An arginine, lying in a loop close to a lysine, is the landmark of the site considered here, which is otherwise rich in prolines and hydrophobic side chains. The target is an Immunity protein 45 domain-containing protein from Hyphomicrobiales, possibly a single domain of it, and the binder is an antibody Fv. All structures and binding effects are computed, and none is measured.

Target sequence: MSLIRLADWPDSMIYTGMRLRFPAILPYEDWVEFMLVVIPDQENALLVATGYKAGRIPQVLPPDAGPTGAVSCKWLMENWTKWVFPSTPPEQVWVVPAADPPSAAQ

Starting design: VH: QVQLVQSGAEVAKPGTSVKLSCKASGYDFTKYYIQWVKQRPGQGLEWIGTISPKTGLAGYAQKFQGKATLTADKSSKTVYMHLSSLASEDSAVYYCARLEENDEEGEDYWGQGTSVTVSS VL: DIVMTQSHLSMSTSLGDPVSITCKASQDIYNDLAWYQQKPGQSPRRLIYSASNRSIGVPDRFTGSGAGTDFTFTISSVQAEDLAVYYCQQFLTLPFTFGGGTKLEIK

Computed backbone of the complex, before any changes:
Amino acid sequence: MSLIRLADWPDSMIYTGMRLRFPAILPYEDWVEFMLVVIPDQENALLVATGYKAGRIPQVLPPDAGPTGAVSCKWLMENWTKWVFPSTPPEQVWVVPAADPPSAAQ
Amino acid sequence: QVQLVQSGAEVAKPGTSVKLSCKASGYDFTKYYIQWVKQRPGQGLEWIGTISPKTGLAGYAQKFQGKATLTADKSSKTVYMHLSSLASEDSAVYYCARLEENDEEGEDYWGQGTSVTVSS
Amino acid sequence: DIVMTQSHLSMSTSLGDPVSITCKASQDIYNDLAWYQQKPGQSPRRLIYSASNRSIGVPDRFTGSGAGTDFTFTISSVQAEDLAVYYCQQFLTLPFTFGGGTKLEIK
């Protein structure tokens, strides 16, 4: 149940399907999750995973953020306010693991 | 009825600061966001920043980082914009406007604008 | 930052004629776009939100269309009170940038 902050994430990377959860303002709700996805031409992007704007892609990340399917935590910490969301310091960002494969109800 | 009433015109010397206000009434102050917009004489609209009165979080255009600071006071239902280190390019009309989280209501409310004149 | 471009600084039209004003975004902004009218000496007024929805009280001669990067604001039959500058603003992500404005002049 306990989430780990981006600043304390033990891996050097986050991967597709993982989400970044942070306190927000418009165009989002009080909290928002962005999911790491890969879009055409093998580019990394952040997709809104929650709320009224879910499914939209506000940001396509540059190649120096990481290889296709993975983004450097260091890059995210250093570039958060310019590339991701300016109202939230990166120290307030949590990493949400990718969902497990679904199984039948118990 | 919803109203946004802004503070009166300001005349200031270069290098000083000014604090503008935008007082909200007629709605739940913490349910909506407030954006601030700059307009120099004869020029277009320029987005400065947006604040959540509920949480106090604010986001700014890069040009206004360090120039503008948005705060909100829930008890007086007022948003403030502090402009620092005033220069001639800060001479403008400044508007506040209410923003909806999801636009379901289709309503639009703007303050009347506050003129700031920076002169020596 | 998302750049919003209104390619015409001004447009001139006759009463009763249609007019269309365009706005282009530097990236896909879906339908996260609003259109504003600002008459001389007045605060801006939002006419259109979410690219095509009229705000409350806006006459139906004002319409918006488009999605993605190319947006059009249309007045079907221009009236004298439509003398104003028209702006687009995107709401996909911060900063919520405006277009440069298009001044409508009426002959």

Numbering is sequential along each chain. Binder residues carry the prefix VH or VL, and residues without one belong to the target. In the starting model, VL CDR-L1 faces the arginine, R56, and the lysine, K53. The VH loops and VL CDR-L3 gather around the stretch from P23 to D30, and CDR-L3 also reaches P58, F85 and P86. The starting design serves as the first lead.

If the binder takes on VH Y33W + VL Y30F, its engagement with the target is predicted to be severely impaired. VH Y33, in CDR-H1, rests against I25 and L26, while VL Y30, in CDR-L1, lies along R56 and hydrogen-bonds to the backbone of I57. The mutant cannot be placed reliably on the target. The larger indole or the missing hydroxyl could be responsible, and this step does not separate them.

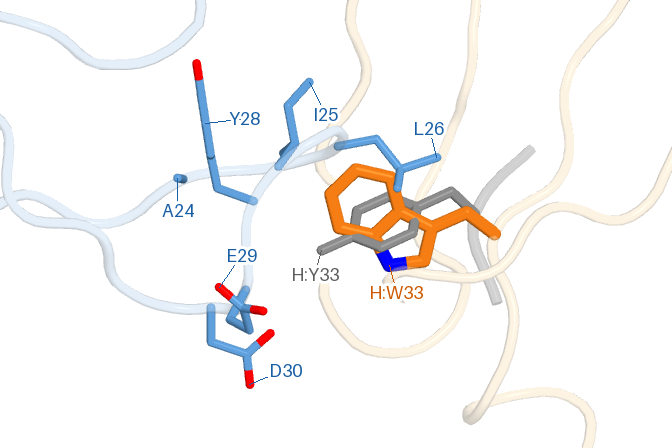
VH Y33W beside I25, L26 and Y28, with the old side chain in gray, the new one in orange and target residues in blue. In every panel, a dashed line is a polar contact in that particular model; a bond that most other predictions lack is treated as absent in the text.

With VH Y33D + VL L92Y in place, the binder is predicted to bind worse. VH D33 stays against L26 and hydrogen-bonds to its backbone but gives up I25. In CDR-L3, VL Y92 keeps the leucine's contact with R56 and loses P58. Hydrogen bonds from VL Q27, VL Y30 and VL N31 to P58, I57 and R56, respectively, also disappear, which suggests that CDR-L1 is unsettled.

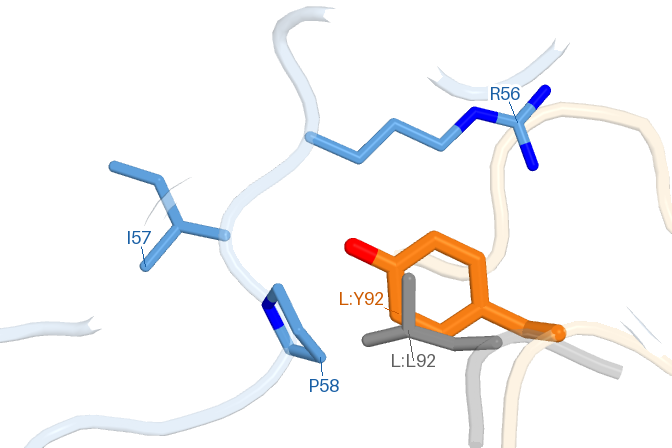
VL L92Y with R56, I57 and P58.

Taken together, VH S52I + VH L57H appear binding-neutral in the model. Both lie in CDR-H2. VH I52 finds no stable partner where the serine grazed I25, and VH H57 retains only I25 from the leucine's run of P23, A24 and I25. The salt bridge from VH K54 to D30 is among the other losses, but new backbone hydrogen bonds, from VH Y33 to L26 and VL Q27 to I57, may compensate. The lead is unchanged.

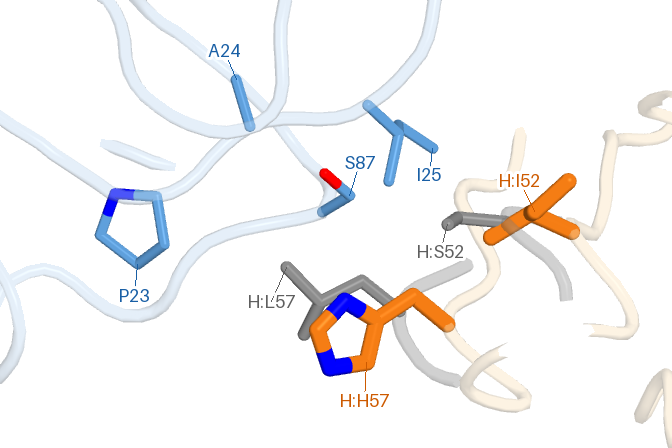
VH L57H and VH S52I near P23, A24, I25 and S87.

With VL L92Y alone, the binder is expected to bind less avidly. Where the leucine sits firmly against R56 and P58, the tyrosine only skims them and their neighbors. VL Y30 and VL N31 again lose their hydrogen bonds. The ring thus seems too bulky to sit here without disturbing CDR-L1, and it could account for the second step's decline without VH Y33D.

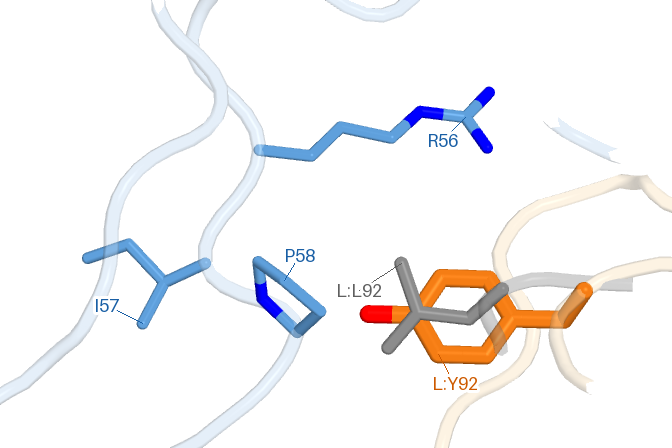
VL L92Y on its own, beside R56, I57 and P58.

If the binder acquires VH A58K + VL N31D, its engagement is expected to be preserved. VH K58, in CDR-H2, forms a backbone hydrogen bond with S87, which the alanine only approached. VL D31 turns the asparagine's hydrogen bond to R56 into a salt bridge, while VH T50 slips off I25. Exposed polar contacts often repay little more than the cost of displacing water, which may explain the even result. Neither mutation is kept.

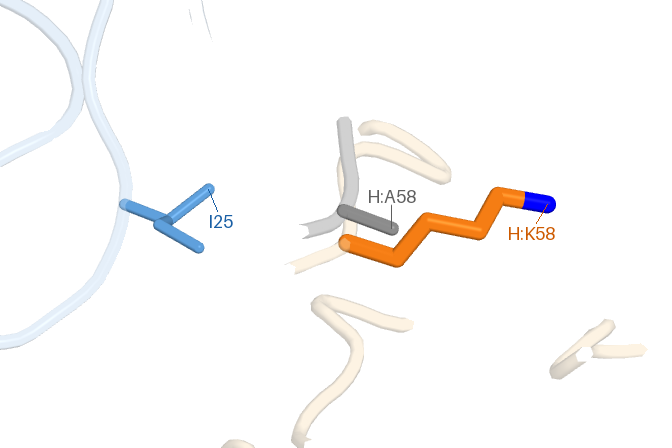
VH A58K in relation to I25.

Once VH E101L + VL L94I are in place, the binder is predicted to bind better. VH E101, in CDR-H3, touches L26 but holds its negative charge close to E29. The leucine removes that pairing and lies against L26, Y28 and E29. VL I94, in CDR-L3, keeps F85 and P86 while letting go of I25, and VH L57 loses P23. Relief of charge repulsion is an attractive explanation, although neither mutation is tested alone. This design becomes the current lead.

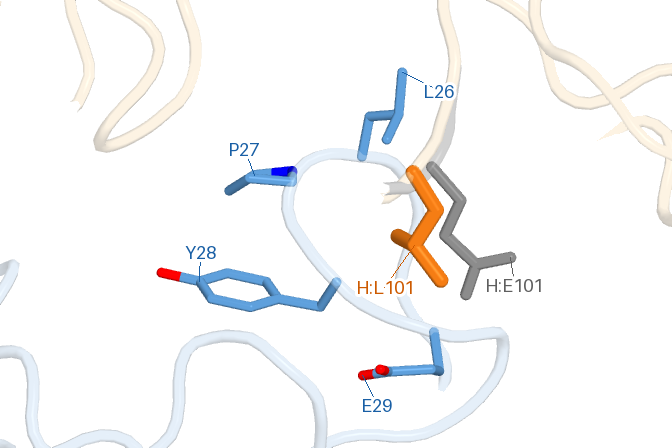
VH E101L with L26, P27, Y28 and E29.

Taken on its own, VL D32Q is predicted to disfavor binding strongly. VL D32, in CDR-L1, forms salt bridges with both K53 and R56, and with glutamine in its place no dependable arrangement of the complex emerges. An amide can still hydrogen-bond but cannot balance these basic side chains, so the short, charged aspartate appears to be an anchor.

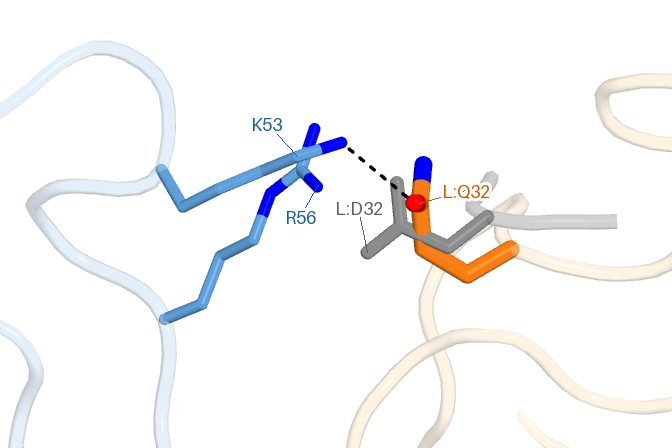
VL D32Q facing K53 and R56.

With VH A58P + VL I94V, the binder is predicted to bind less avidly. VH P58 stays as marginal to I25 and S87 as the alanine was. VL V94, a carbon smaller than isoleucine, loses F85 and P86 and merely brushes I25 and L26. Weaker hydrophobic contact or a backbone constrained by proline could each contribute, and a new hydrogen bond from VH Y33 to the L26 backbone does not rescue the pair.

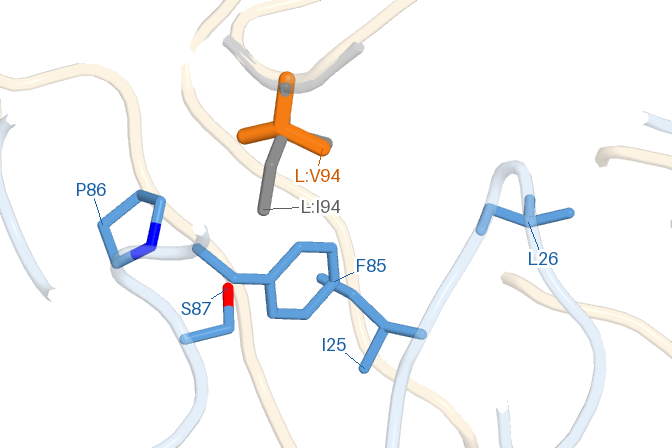
VL I94V among I25, L26, F85, P86 and S87.

If the binder takes on VH G59S + VL F96L, its modelled engagement is enhanced. VH S59, like the glycine, remains at the fringe of I25 and S87. VL L96 keeps P27 but releases L26, a contact that VH L101 also gives up. Elsewhere in CDR-L3, VL L92 gains a backbone hydrogen bond to Y28 and VL T93 settles against P58. The smaller side chain may let this loop seat more closely, though a contribution from the serine cannot be excluded. Both mutations pass into the current lead.

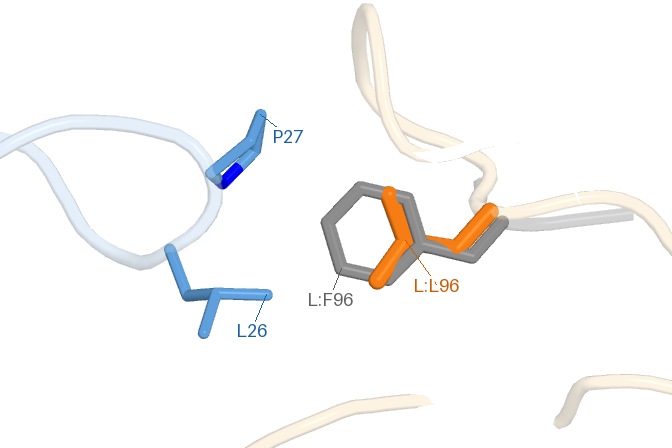
VL F96L beside L26 and P27.

Carrying VH S59W + VH L99K, the binder is expected to bind far worse. VH W59 spreads over A24, I25, F85 and S87 and hydrogen-bonds to T88, while VH L57 loses A24. VH K99, in CDR-H3, touches L26 as the leucine did, but brings a charge to a hydrophobic surface. The cost of burying that charge, or crowding by the indole, may outweigh the added contact.

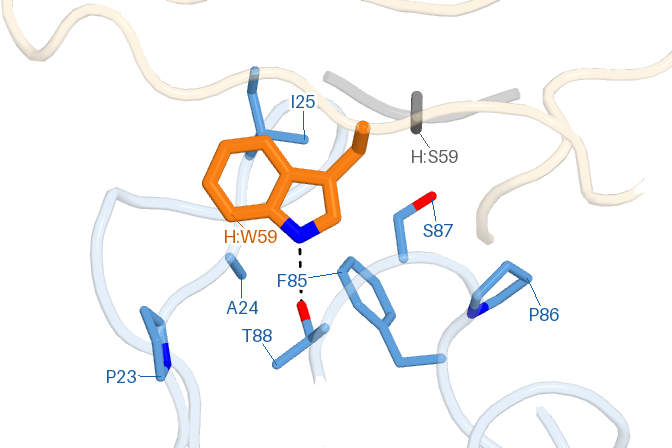
VH S59W with A24, I25, F85, S87 and T88.

As a pair, VH Y33A + VL Y30G are predicted to disfavor binding strongly. VH A33 retains L26 but not I25, and VL G30 has no lasting contact in place of the tyrosine's hold on R56 and I57. VH T50 and VH L101 pick up I25 and L26, respectively, apparently without replacing the rings. Which tyrosine matters more remains open.

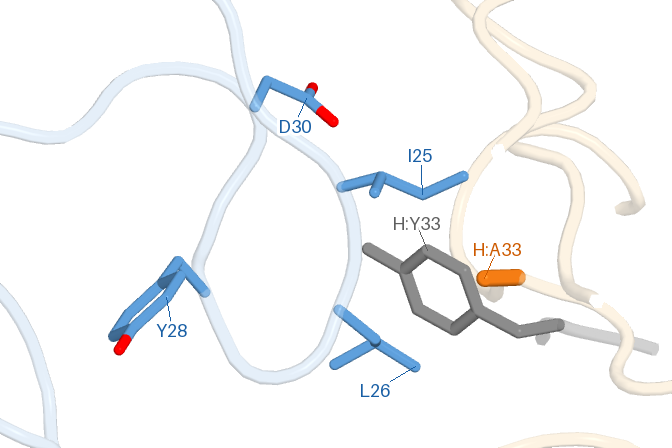
VH Y33A near I25, L26, Y28 and D30.

With VL L96I, the binder is expected to bind much less avidly. The isoleucine contacts L26 instead of P27, and CDR-H3 loses ground: VH L99 leaves L26, and VH L101 leaves Y28 and E29. New contacts from VH Y33, VH Q35 and VH T50 do not make up for this. Since the two side chains are isomers, shape is the likely cause, with branching nearer the backbone shifting the fit across both chains.

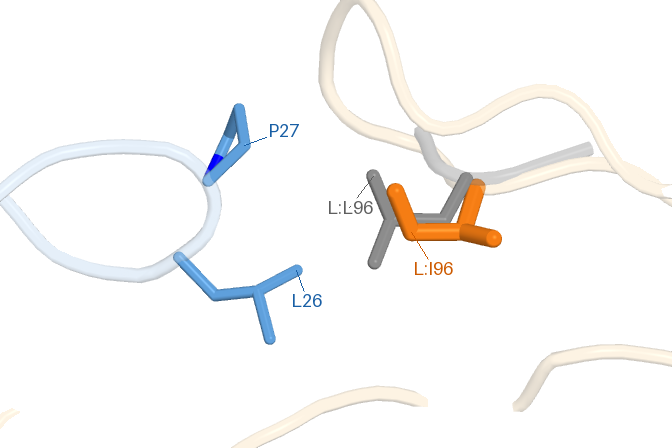
VL L96I against L26 and P27.

If the binder acquires VH T55H + VL I94V, its computed engagement is greatly impaired. VH H55, in CDR-H2, meets and hydrogen-bonds to D30, which the threonine hardly reached, and this time VL V94 keeps F85 and P86. The contacts do not explain the decline. Valine at VL 94 has now featured in two unfavorable pairs, which casts suspicion on it without isolating it.

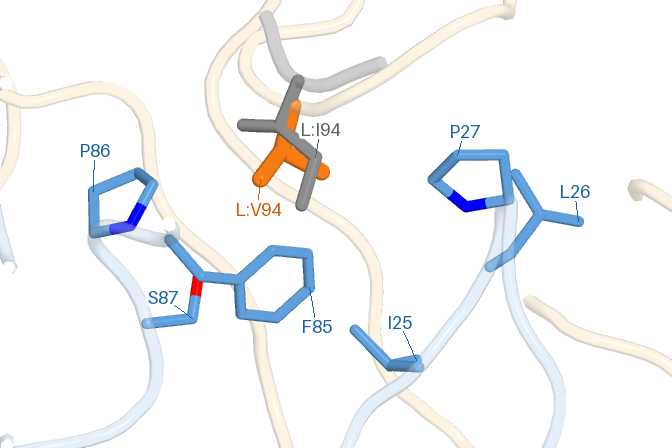
VL I94V with I25, L26, P27, F85, P86 and S87.

Given VH L57M, the binder is expected to bind better. In the current lead, VH L57 covers A24, I25 and S87. Methionine keeps these and regains P23, at the strand edge of the site, probably because its longer, flexible chain reaches farther while remaining nonpolar. The mutation is carried forward as the current lead.

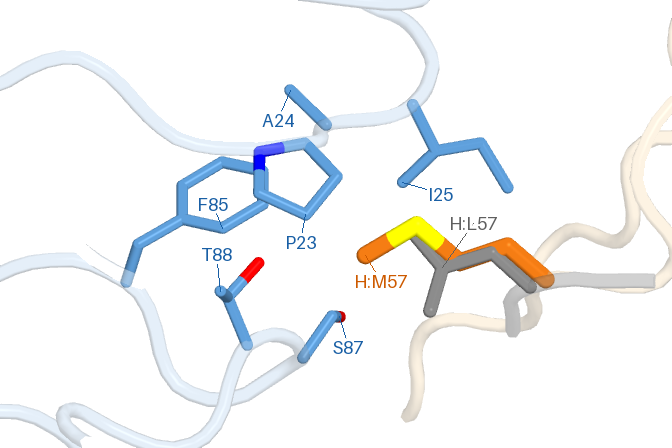
VH L57M alongside P23, A24, I25 and S87.

Taken together, VH T50I + VL D32M are expected to disfavor binding heavily. VH I50, in CDR-H2, makes firm contact with I25 and L26, where the threonine only grazed I25. VL M32 lies against K53 and R56 but cannot form salt bridges, and the hydrogen bonds from VL N31 to R56 and VH N102 to Y52 are lost too. In light of VL D32Q, the missing charge is the likelier cause.

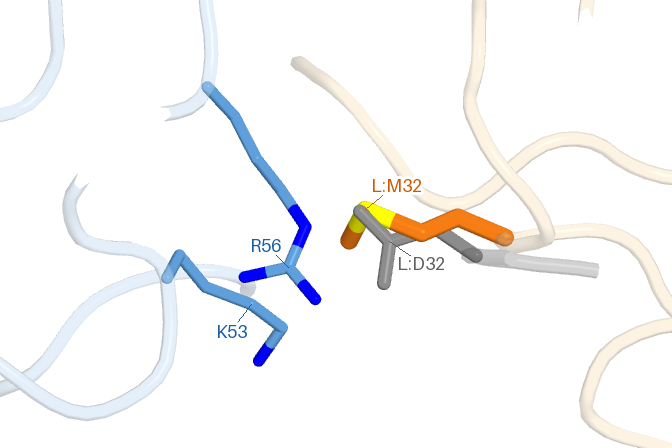
VL D32M beside K53 and R56.

With VL L96Y, the binder is predicted to bind far less avidly. The tyrosine touches both L26 and P27, as the original phenylalanine did. However, the contacts of VL L92 with Y28 and VL T93 with P58, which arrived with the leucine, disappear, along with the hydrogen bond from VH N102 to Y52. This supports the inference that a ring here keeps CDR-L3 from seating closely, and the hydroxyl may add a further penalty.

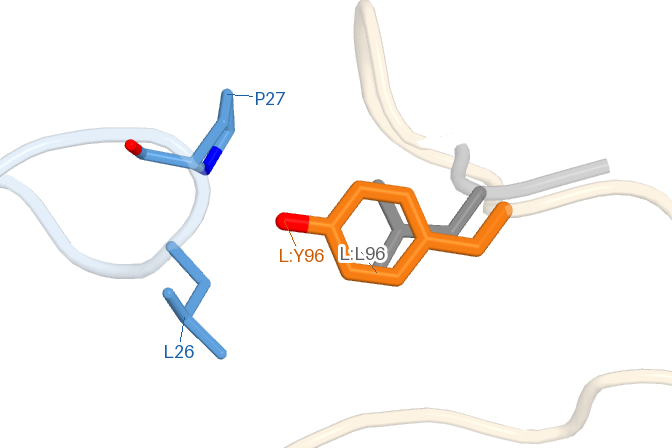
VL L96Y with L26 and P27.

The best design overall carries VH L57M + VH G59S + VH E101L + VL L94I + VL F96L. It is predicted to bind far better than the starting design, and its interface is modelled with confidence.

Final design: VH: QVQLVQSGAEVAKPGTSVKLSCKASGYDFTKYYIQWVKQRPGQGLEWIGTISPKTGMASYAQKFQGKATLTADKSSKTVYMHLSSLASEDSAVYYCARLELNDEEGEDYWGQGTSVTVSS VL: DIVMTQSHLSMSTSLGDPVSITCKASQDIYNDLAWYQQKPGQSPRRLIYSASNRSIGVPDRFTGSGAGTDFTFTISSVQAEDLAVYYCQQFLTIPLTFGGGTKLEIK

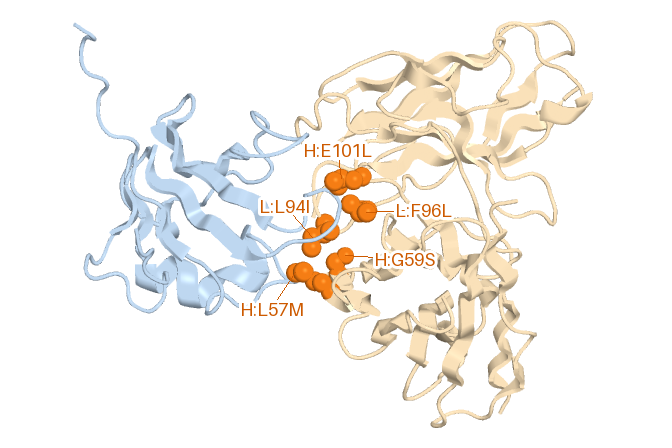
The whole final complex, with the target in pale blue, the binder in pale orange and side chains that differ from the start as orange spheres.

The predictions favor a binder that meets the target's basic loop with charge and its hydrophobic stretch with carefully sized nonpolar side chains. K53 and R56 call for aspartate at VL 32, accompanied by VL Y30, VL L92 and a hydrogen-bonding residue at VL 31. Around I25 and L26, the favored designs retain VH Y33 and VH L99. Methionine at VH 57 extends the interface to P23, and leucine at VL 96 suits P27. Leucine at VH 101, facing Y28, E29 and Y52, and isoleucine at VL 94, facing F85 and P86, are favored as a pair, while VH S59 is supported only alongside VL L96.

The predictions argue against neutralizing VL 32, placing tyrosine at VL 92 or VL 96, and exchanging VL L96 for isoleucine. With less certainty, they discourage an acid near E29, a charge against L26, valine at VL 94 and replacing VH Y33 and VL Y30 together. Added contacts at the rim, with D30, S87 or T88, are no assurance of better predicted binding.